Client: The target is a GNAT family acetyltransferase from Pseudomonadota: MVMTKEIECRAARSNDAKDMITVQFKAVQSISKENYPKQVLSAWSPKPNTERIKWWADYINNDNVRCYVATNKKSKVLGVAVYLIAEQCIKSLYVDPKHSRMGIGSRLLQRIERFADRKEADKLNIKASLNSISFYKNMGFQKIKEVKQILSNGSTMEATFMEKAIN

The starting nanobody is: QWQLVESGGGLVQAGGSLRLSCTASGFTYTPYLMAWYRQTAGNEREWVAFIQRSGYSDYAKSVKGRFTISRDNAKNTVYLQMNSLKPEDTAVYYCATNGDRYYVGPSDIYWGQGTPVTVSS

Backbone model:
């Protein structure tokens, strides 16, 4: 596909923070209310603000994380991924909803897999949101168990703990 | 390694008061959310109250007006002042947090060991 050749996946930099939060916000707010009620989505990704931008800019440089962005030729951020090194965990993977089904999520996940392999991870894990289970299953993850995750307003949401072996 | 240590539980007569506390350690950043849950035998843990780093708080309908949550960010400690206690408040009370990765997305729930509260009639 010509569109996939126009996408670059690279390590995130602190000045990507605003764009990364914007992609997260758009992706979360586009999730069907059949999966999660609006109150959950709002707590999951509140409207971007200066405090969140500054926090993310610092977080990108944390020694235990590896963040990636997917960009087009004009350097617009279309996707975001966050990997937790010690936990061998995909903490976040978000794609701009207007650019879904272009393989951006797969590209970001493959970039994480290459990094994790170089760090000698034996497996990857994720707590997948209900709307993302089929994506991770198609990428070779297996469902292990249902779990609950907690949001910044104290509410919880259902997720599925999934794993994939790296050999 | 992170840790949540609860204290302050015990036996109290209906109408009485207790103050629970929980101290968090081992997190890189001050935890954004500190919360209390409670659990009775045979049931799932139910949310009681939360407080954000800013001091913004909210309560379950069943305890609103009787319980007050507060925190001391310098000590990474959260408190639950429980007044006008009823036998229905009898439960194991758990401290919980979303840790220090709060803006990245949904978090694992980090749980304390729990502190028993018994309210006798």
């Amino acid at each position: 596909m010509v569109m996939t050749k126009e996408i670059e996946c690279r390590a995130a930099r602190s000045n990507d923070a605003k764009d990364m939060i914007t992609v997260q916000f758009k992706a979360v707010q586009s999730i069907s209310k059949e999966n999660y009620p609006k109150q959950v989505l709002s707590a999951w990704s509140p409207k971007p603000n200066t405090e969140r931008i500054k926090w993310w800019a610092d977080y990108i440089n944390n020694d235990n994380v590896r963040c990636y962005v997917a960009t087009n030729k004009k350097s617009k951020v279309l996707g975001v991924a966050v990997y937790l090194i010690a936990e061998q965990c995909i903490k976040s993977l978000y794609v701009d909803p207007k650019h879904s089904r272009m393989g951006i999520g797969s590209r970001l996940l493959q970039r994480i897999e290459r990094f994790a392999d170089r760090k000698e991870a034996d497996k990857l894990n994720i707590k997948a949101s209900l709307n993302s289970i089929s994506f991770y299953k198609n990428m070779g993850f297996q469902k292990i168990k249902e779990v609950k995750q907690i949001l910044s307003n104290g509410s919880t949401m259902e997720a599925t703990f999934m794993e994939k072996a790296i050999n | 390694q992170w840790q949540l240590v609860e204290s302050g539980g015990g036996l109290v007569q209906a109408g009485g008061s207790l103050r629970l506390s929980c101290t968090a350690s081992g997190f890189t950043y001050t935890p954004y959310l500190m919360a209390w849950y409670r659990q009775t035998a045979g049931n799932e843990r139910e949310w009681v109250a939360f407080i954000q780093r800013s001091g913004y708080s909210d309560y379950a309908k069943s305890v609103k007006g009787r319980f007050t949550i507060s925190r001391d960010n310098a000590k990474n400690t959260v408190y639950l002042q429980m007044n006008s206690l009823k036998p229905e408040d009898t439960a194991v009370y758990y401290c919980a947090t979303n840790g220090d990765r709060y803006y990245v997305g949904p978090s694992d729930i980090y749980w304390g060991q729990g502190t028993p509260v018994t309210v006798s009639s």

Consultant: All the structures and binding outcomes here are computed predictions, not measurements.

Client: Numbering each chain sequentially, the binder's I109 in CDR3 rests against target K148, Q149 and I150. Does I109->L help or hurt?

Consultant: It is predicted to help, so it carries forward. Leucine keeps only the contact with target I150. Elsewhere, binder Y32 moves from target S152 to W55, and binder Y102 gains packing and a hydrogen bond with target D58. Leucine's different branching may let the whole interface settle better.

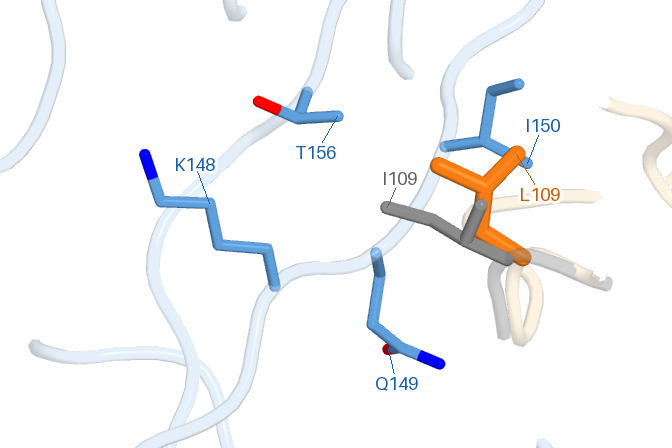
I109->L beside target K148, Q149 and I150, with the old side chain gray, the new one orange and target residues blue. The close-ups each come from a single predicted structure, whose polar contacts are dashed; the text counts only contacts that most of the models share.

Client: Binder Y32 in CDR1 and Y102 in CDR3 both touch target W55, and Y102 also bonds to target D58. Does Y32->S with Y102->M raise, lower or preserve binding?

Consultant: It lowers predicted binding sharply, and no reliable pose emerges. Removing both rings probably strips packing from the target helix, though neither mutation can be blamed alone.

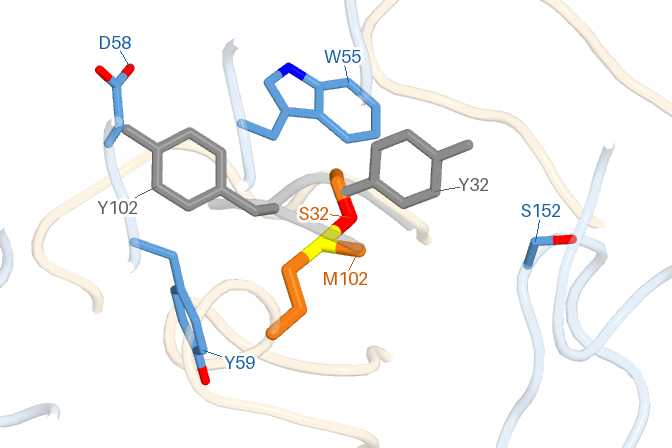
Y32->S and Y102->M laid onto the earlier pose, near target W55, D58, Y59 and S152.

Client: Binder L109 sits on target I150. Should L109->V go into affinity maturation?

Consultant: No; it seems to undermine modelled binding badly. Valine still touches target I150, but the pose shifts. Binder Y29 and R53 gain polar contacts, while the hydrogen bonds from binder Y37 to target G154 and from binder Y102 to target D58 disappear. Valine branches next to the backbone, like the original isoleucine, and that shape may fit less well here.

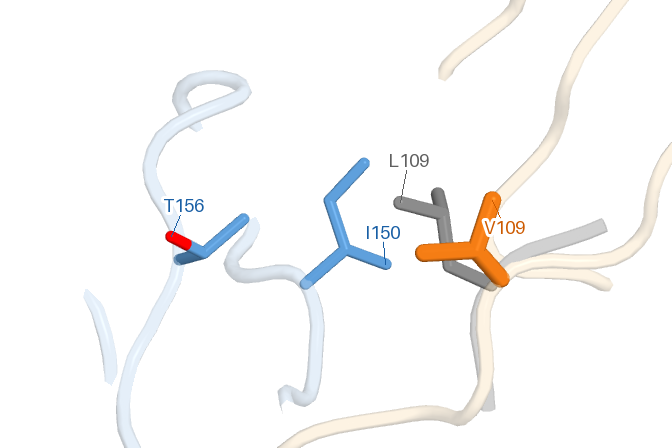
L109->V beside target I150 and T156.

Client: Back to binder Y102, which lies against target W55 and hydrogen-bonds to D58. How would you characterise Y102->R?

Consultant: Very unfavourable: predicted binding suffers, and the nanobody has no dependable placement. Arginine could in principle pair with target D58, so the result suggests that aromatic packing matters more here than a complementary charge.

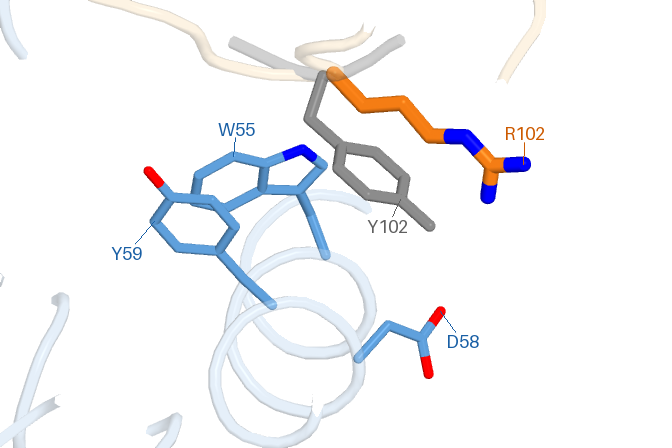
Y102->R near target W55, D58 and Y59.

Client: In CDR3, P106 nestles among target W44, Q149, L151 and M157, with its backbone bonded to target K91. Binder S107 also bonds to that lysine and pairs backbones with target I150. Tighter or looser after P106->D and S107->H?

Consultant: Much looser in the prediction, with no trustworthy pose. Aspartate would put a charge into a largely hydrophobic pocket and remove proline's rigidity, while histidine may crowd the target strand. Either could be responsible.

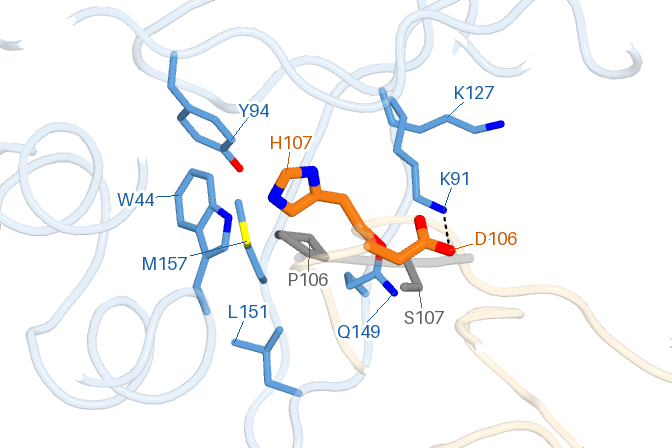
P106->D and S107->H near target W44, K91, Q149, L151 and M157.

Client: N98 in CDR3 only grazes target I150. Does N98->W raise binding when paired with P106->I in the proline's pocket?

Consultant: It doesn't; computed binding falls steeply, and no clear complex forms. Isoleucine is hydrophobic but lacks the ring that may hold the loop in shape. The bulky tryptophan could also be at fault.

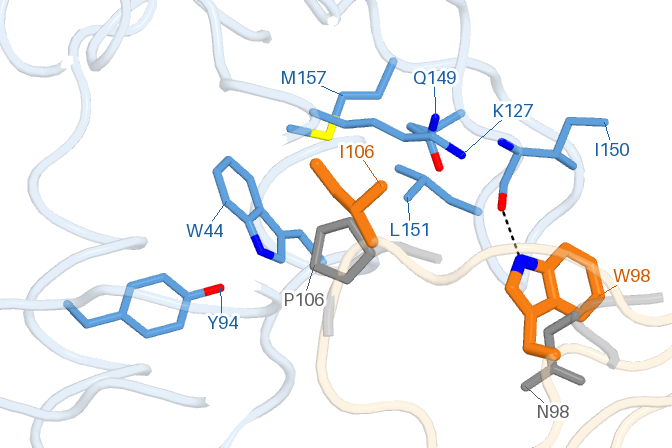
N98->W and P106->I near target W44, I150, L151 and M157.

Client: D100 in CDR3 has marginal contact with target Y59. Does D100->R help or hurt?

Consultant: Neither; predicted binding is about the same. Arginine forms a salt bridge with target E87, which may only repay the cost of taking both charges partly out of water. The best design so far still carries just I109->L.

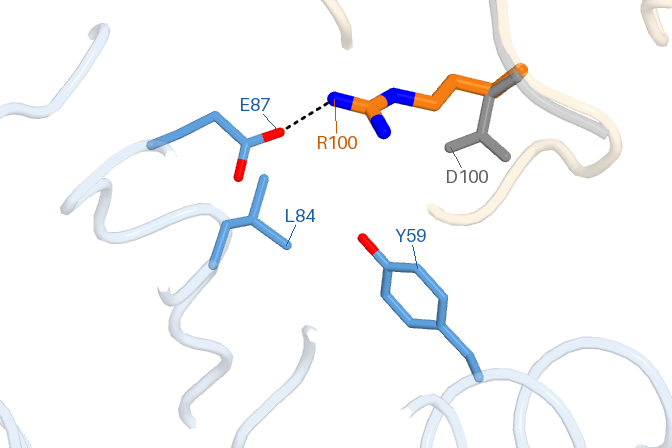
D100->R near target Y59, L84 and E87.

Client: Binder S107 hydrogen-bonds to target K91 and to the backbone of target I150. Does S107->A raise, lower or preserve binding?

Consultant: It lowers expected binding greatly. The backbone pairing survives, but the bond to target K91 goes with the hydroxyl. Binder Y37 and Y102 lose their hydrogen bonds too, and binder Y32 slips from target W55 to S152. This small polar side chain may help position much of the interface.

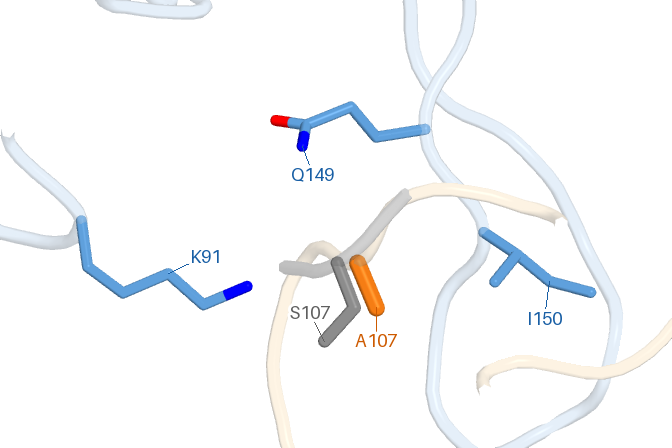
S107->A beside target K91, Q149 and I150.

Client: V104 in CDR3 touches target W56 and Y59, and its backbone bonds to target Q24. Should V104->F go into affinity maturation?

Consultant: Yes; it seems to boost predicted binding. Phenylalanine keeps those contacts and adds target W55, so a broad ring probably fills this aromatic patch better. Binder Y102 loses its contacts with target D58, which suggests they are dispensable. The best design so far now has I109->L and V104->F.

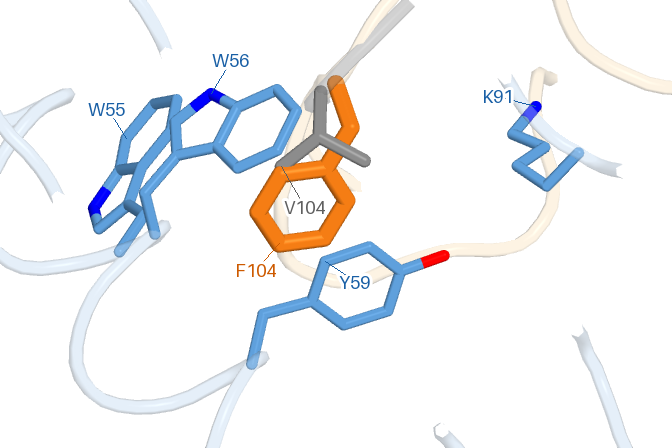
V104->F among target W55, W56, Y59 and K91.

Client: Binder Y102 now touches just target W55, and binder S107 shows only its backbone bond to target I150. What is the effect of Y102->M with S107->L?

Consultant: Strongly unfavourable for modelled binding. Methionine reaches target W55, W56 and Y59, and leucine lies against target I150 and L151. However, the pose changes and binder F104 leaves target W55 and Y59. The new contacts may come at the expense of a better arrangement.

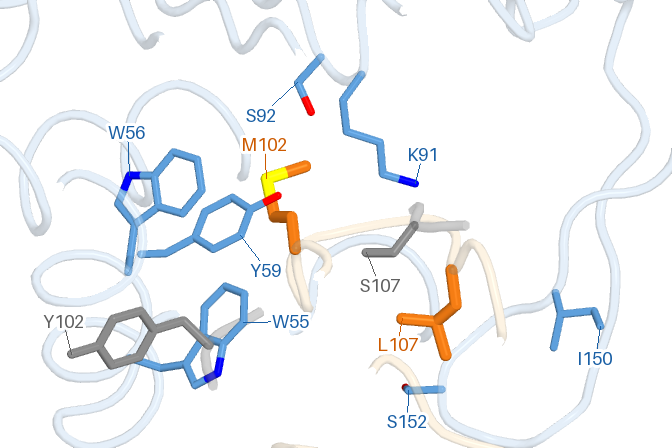
Y102->M and S107->L near target W55, W56, Y59 and I150, with the old binder laid onto the new pose.

Client: At that same serine, paired with the backbone of target I150, is binding tighter or looser after S107->R?

Consultant: Looser, by prediction. The backbone bond remains, and arginine adds no steady contact. A long, positive side chain may sit poorly near target K91, though the contacts alone don't explain the drop.

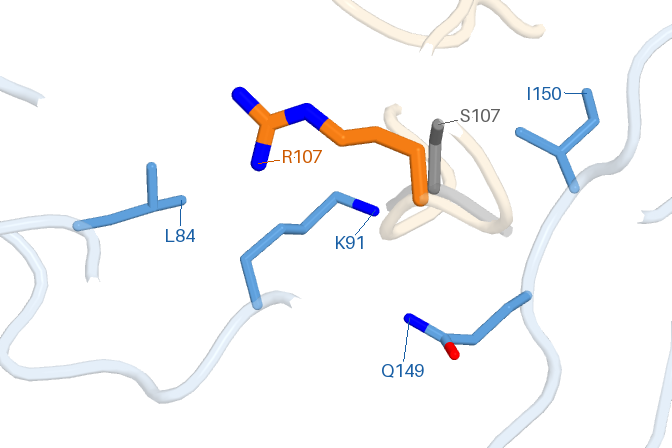
S107->R near target L84, K91, Q149 and I150.

Client: In CDR3, D108 forms a salt bridge with target K127, while N98 skims target I150. Does N98->M with D108->E raise binding?

Consultant: It doesn't; it lowers predicted binding by a wide margin. Glutamate keeps the salt bridge, methionine meets target I150, L151 and S152, and neighbouring loop residues gain contacts too. Nothing in that accounts for the loss, although fitting longer side chains could strain the loop.

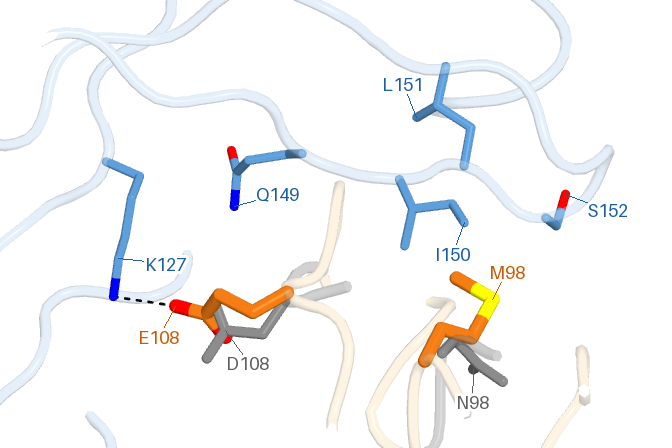
N98->M and D108->E near target K127, I150, L151 and S152.

Client: Binder F104 lies against target W55, W56 and Y59, with a backbone bond to target Q24. Does F104->I help or hurt?

Consultant: It is predicted to hurt a great deal. Isoleucine retains those partners and adds target K91 and a backbone bond to target S92, but binder Y102 loses target W55. Since valine also fares worse than phenylalanine, the site seems to prefer a flat ring to a branched aliphatic group.

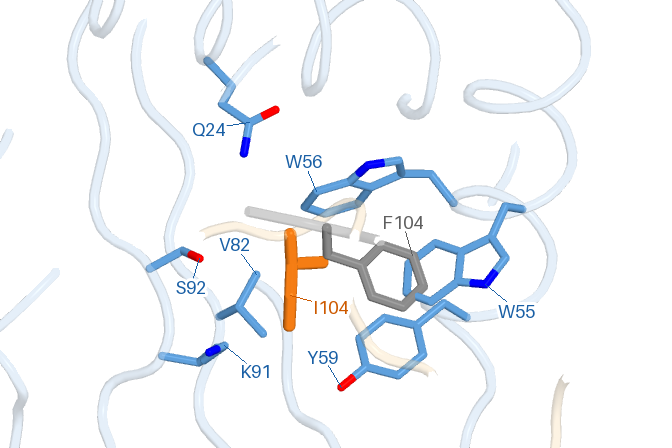
F104->I among target Q24, W55, W56, Y59, K91 and S92.

Client: L33 in CDR1 covers target I150, S152 and G154, and binder S107 still pairs with target I150. Does L33->H with S107->Y raise, lower or preserve binding?

Consultant: It lowers computed binding severely, leaving no credible pose. A more polar histidine may suit leucine's site poorly, and tyrosine may be too large for serine's. Their effects can't be separated.

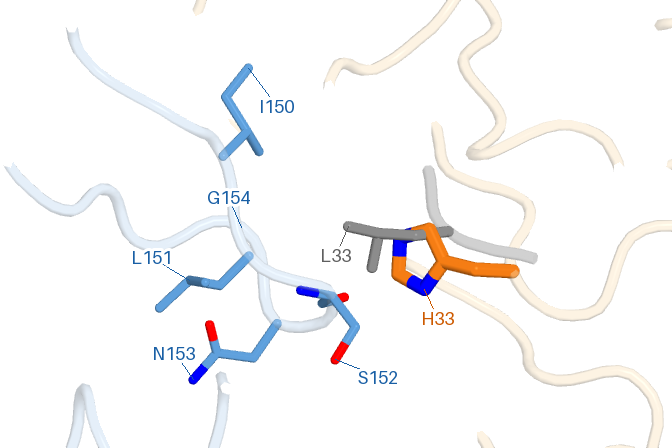
L33->H beside target I150, S152 and G154.

Client: R53 in CDR2 brushes target W55. Y103 in CDR3 bonds to the backbones of target A43 and W44 and rests on target W44, L151 and S152. Should R53->T and Y103->F go forward?

Consultant: No; they seem to weaken predicted binding. Threonine makes no lasting contact. Phenylalanine relocates to target E51, R52 and W55, with backbone bonds to target Q24 and W56. Tyrosine's hydroxyl may be what anchors the ring in its earlier site, though losing the arginine could contribute.

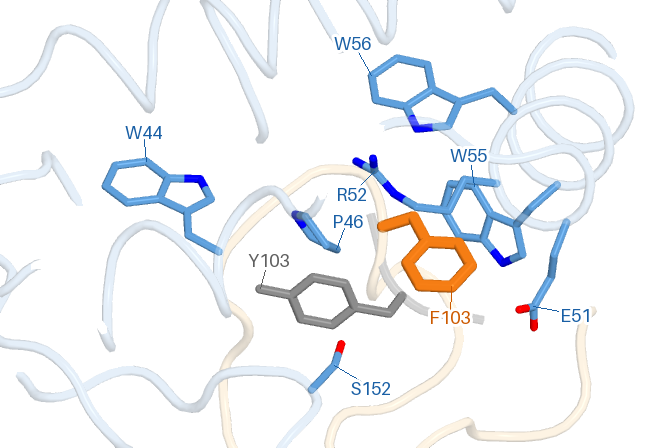
Y103->F near target W44, E51, R52, W55 and S152.

Client: With binder Y103 bonded to target A43 and W44, and binder N98 at the edge of target I150, how would you characterise N98->F plus Y103->M?

Consultant: Unfavourable: expected binding suffers heavily. Phenylalanine settles on target I150, L151 and S152, but methionine only grazes target W55 and S152, and binder L33 loses target G154. Losing tyrosine's bonds and packing is a plausible cause, as is crowding by the new ring.

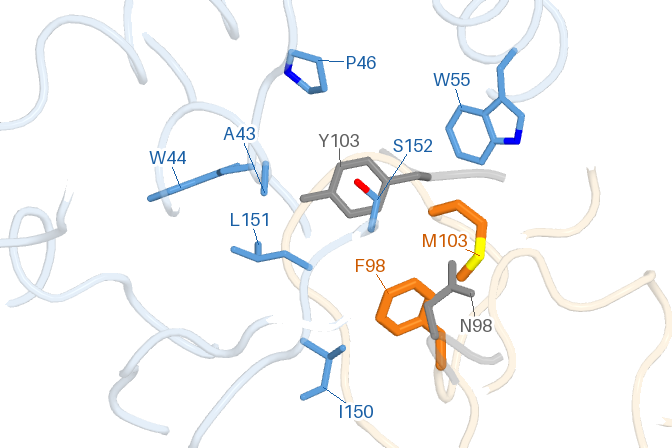
N98->F and Y103->M near target A43, W44, I150, L151 and S152.

Client: Neither Y56 in CDR2 nor R101 in CDR3 touches the target consistently in the best design so far. Tighter or looser after Y56->I and R101->K?

Consultant: Tighter, the prediction says, so both join the best design so far. Neither new residue has a stable target contact, which leaves the gain unexplained. An effect on loop shape is possible, and neither mutation can take the credit alone.

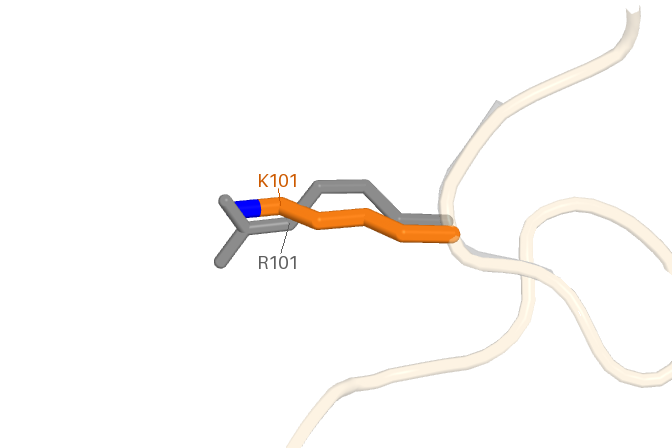
R101->K, with no target residue close enough to be drawn.

Client: Binder L109 still leans on target I150. Does L109->R raise binding?

Consultant: It doesn't; modelled binding drops sharply, and the pose becomes uncertain. Arginine would bring a positive charge to a hydrophobic contact near target K127 and K148, which probably suits it poorly.

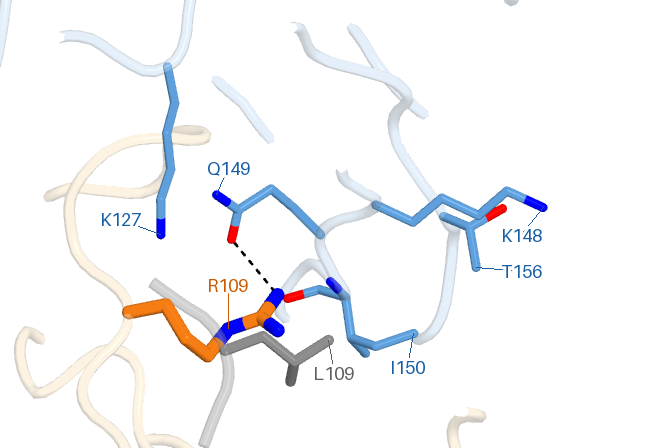
L109->R near target K127, K148 and I150.

Client: Which design is best overall?

Consultant: The one with Y56->I, R101->K, V104->F and I109->L. It has a confidently modelled interface and is predicted to bind far better than the start: QWQLVESGGGLVQAGGSLRLSCTASGFTYTPYLMAWYRQTAGNEREWVAFIQRSGISDYAKSVKGRFTISRDNAKNTVYLQMNSLKPEDTAVYYCATNGDKYYFGPSDLYWGQGTPVTVSS

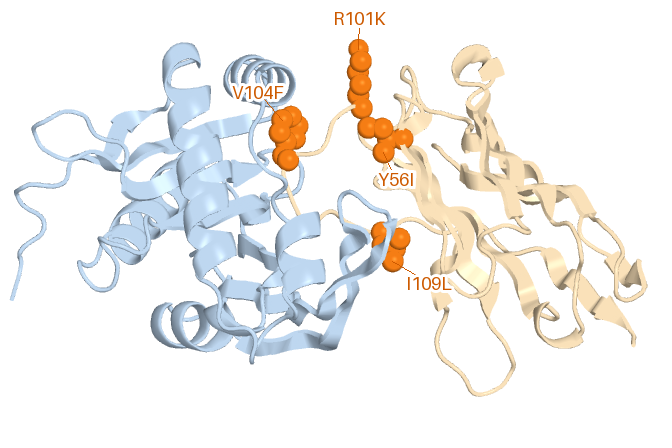
The final complex, with the target pale blue, the binder pale orange and side chains that differ from the start as orange spheres.

Client: What does this target want from a binder?

Consultant: The predictions favour a CDR3 that spans the target's aromatic helix and the strand around target I150. Binder Y102 and F104 supply rings for the patch of target W55, W56 and Y59, while binder Y103 offers both a ring and a hydroxyl near target A43 and W44. Along the strand, they favour a small polar serine at binder 107 and leucine at 109. Binder P106 fills a mostly hydrophobic pocket and binder D108 pairs with target K127, though the case for keeping Y103, P106 and D108 rests on paired mutations.

Around that core, binder L33, Y37, F50 and Q52 hold the target's turn from S152 to G154, binder Y32 touches target W55, and binder E44 pairs with target K148. Isoleucine at binder 56 and lysine at 101 are favoured together, for unclear reasons.

The predictions argue against removing the CDR3 rings at 102 to 104, replacing the serine at 107, or putting valine or arginine at 109. Every design that enlarges binder N98 also fares badly, though always alongside another mutation. Extra contacts alone are a poor guide: the favoured side chains appear to be those that fit while leaving the loop's other anchors in place.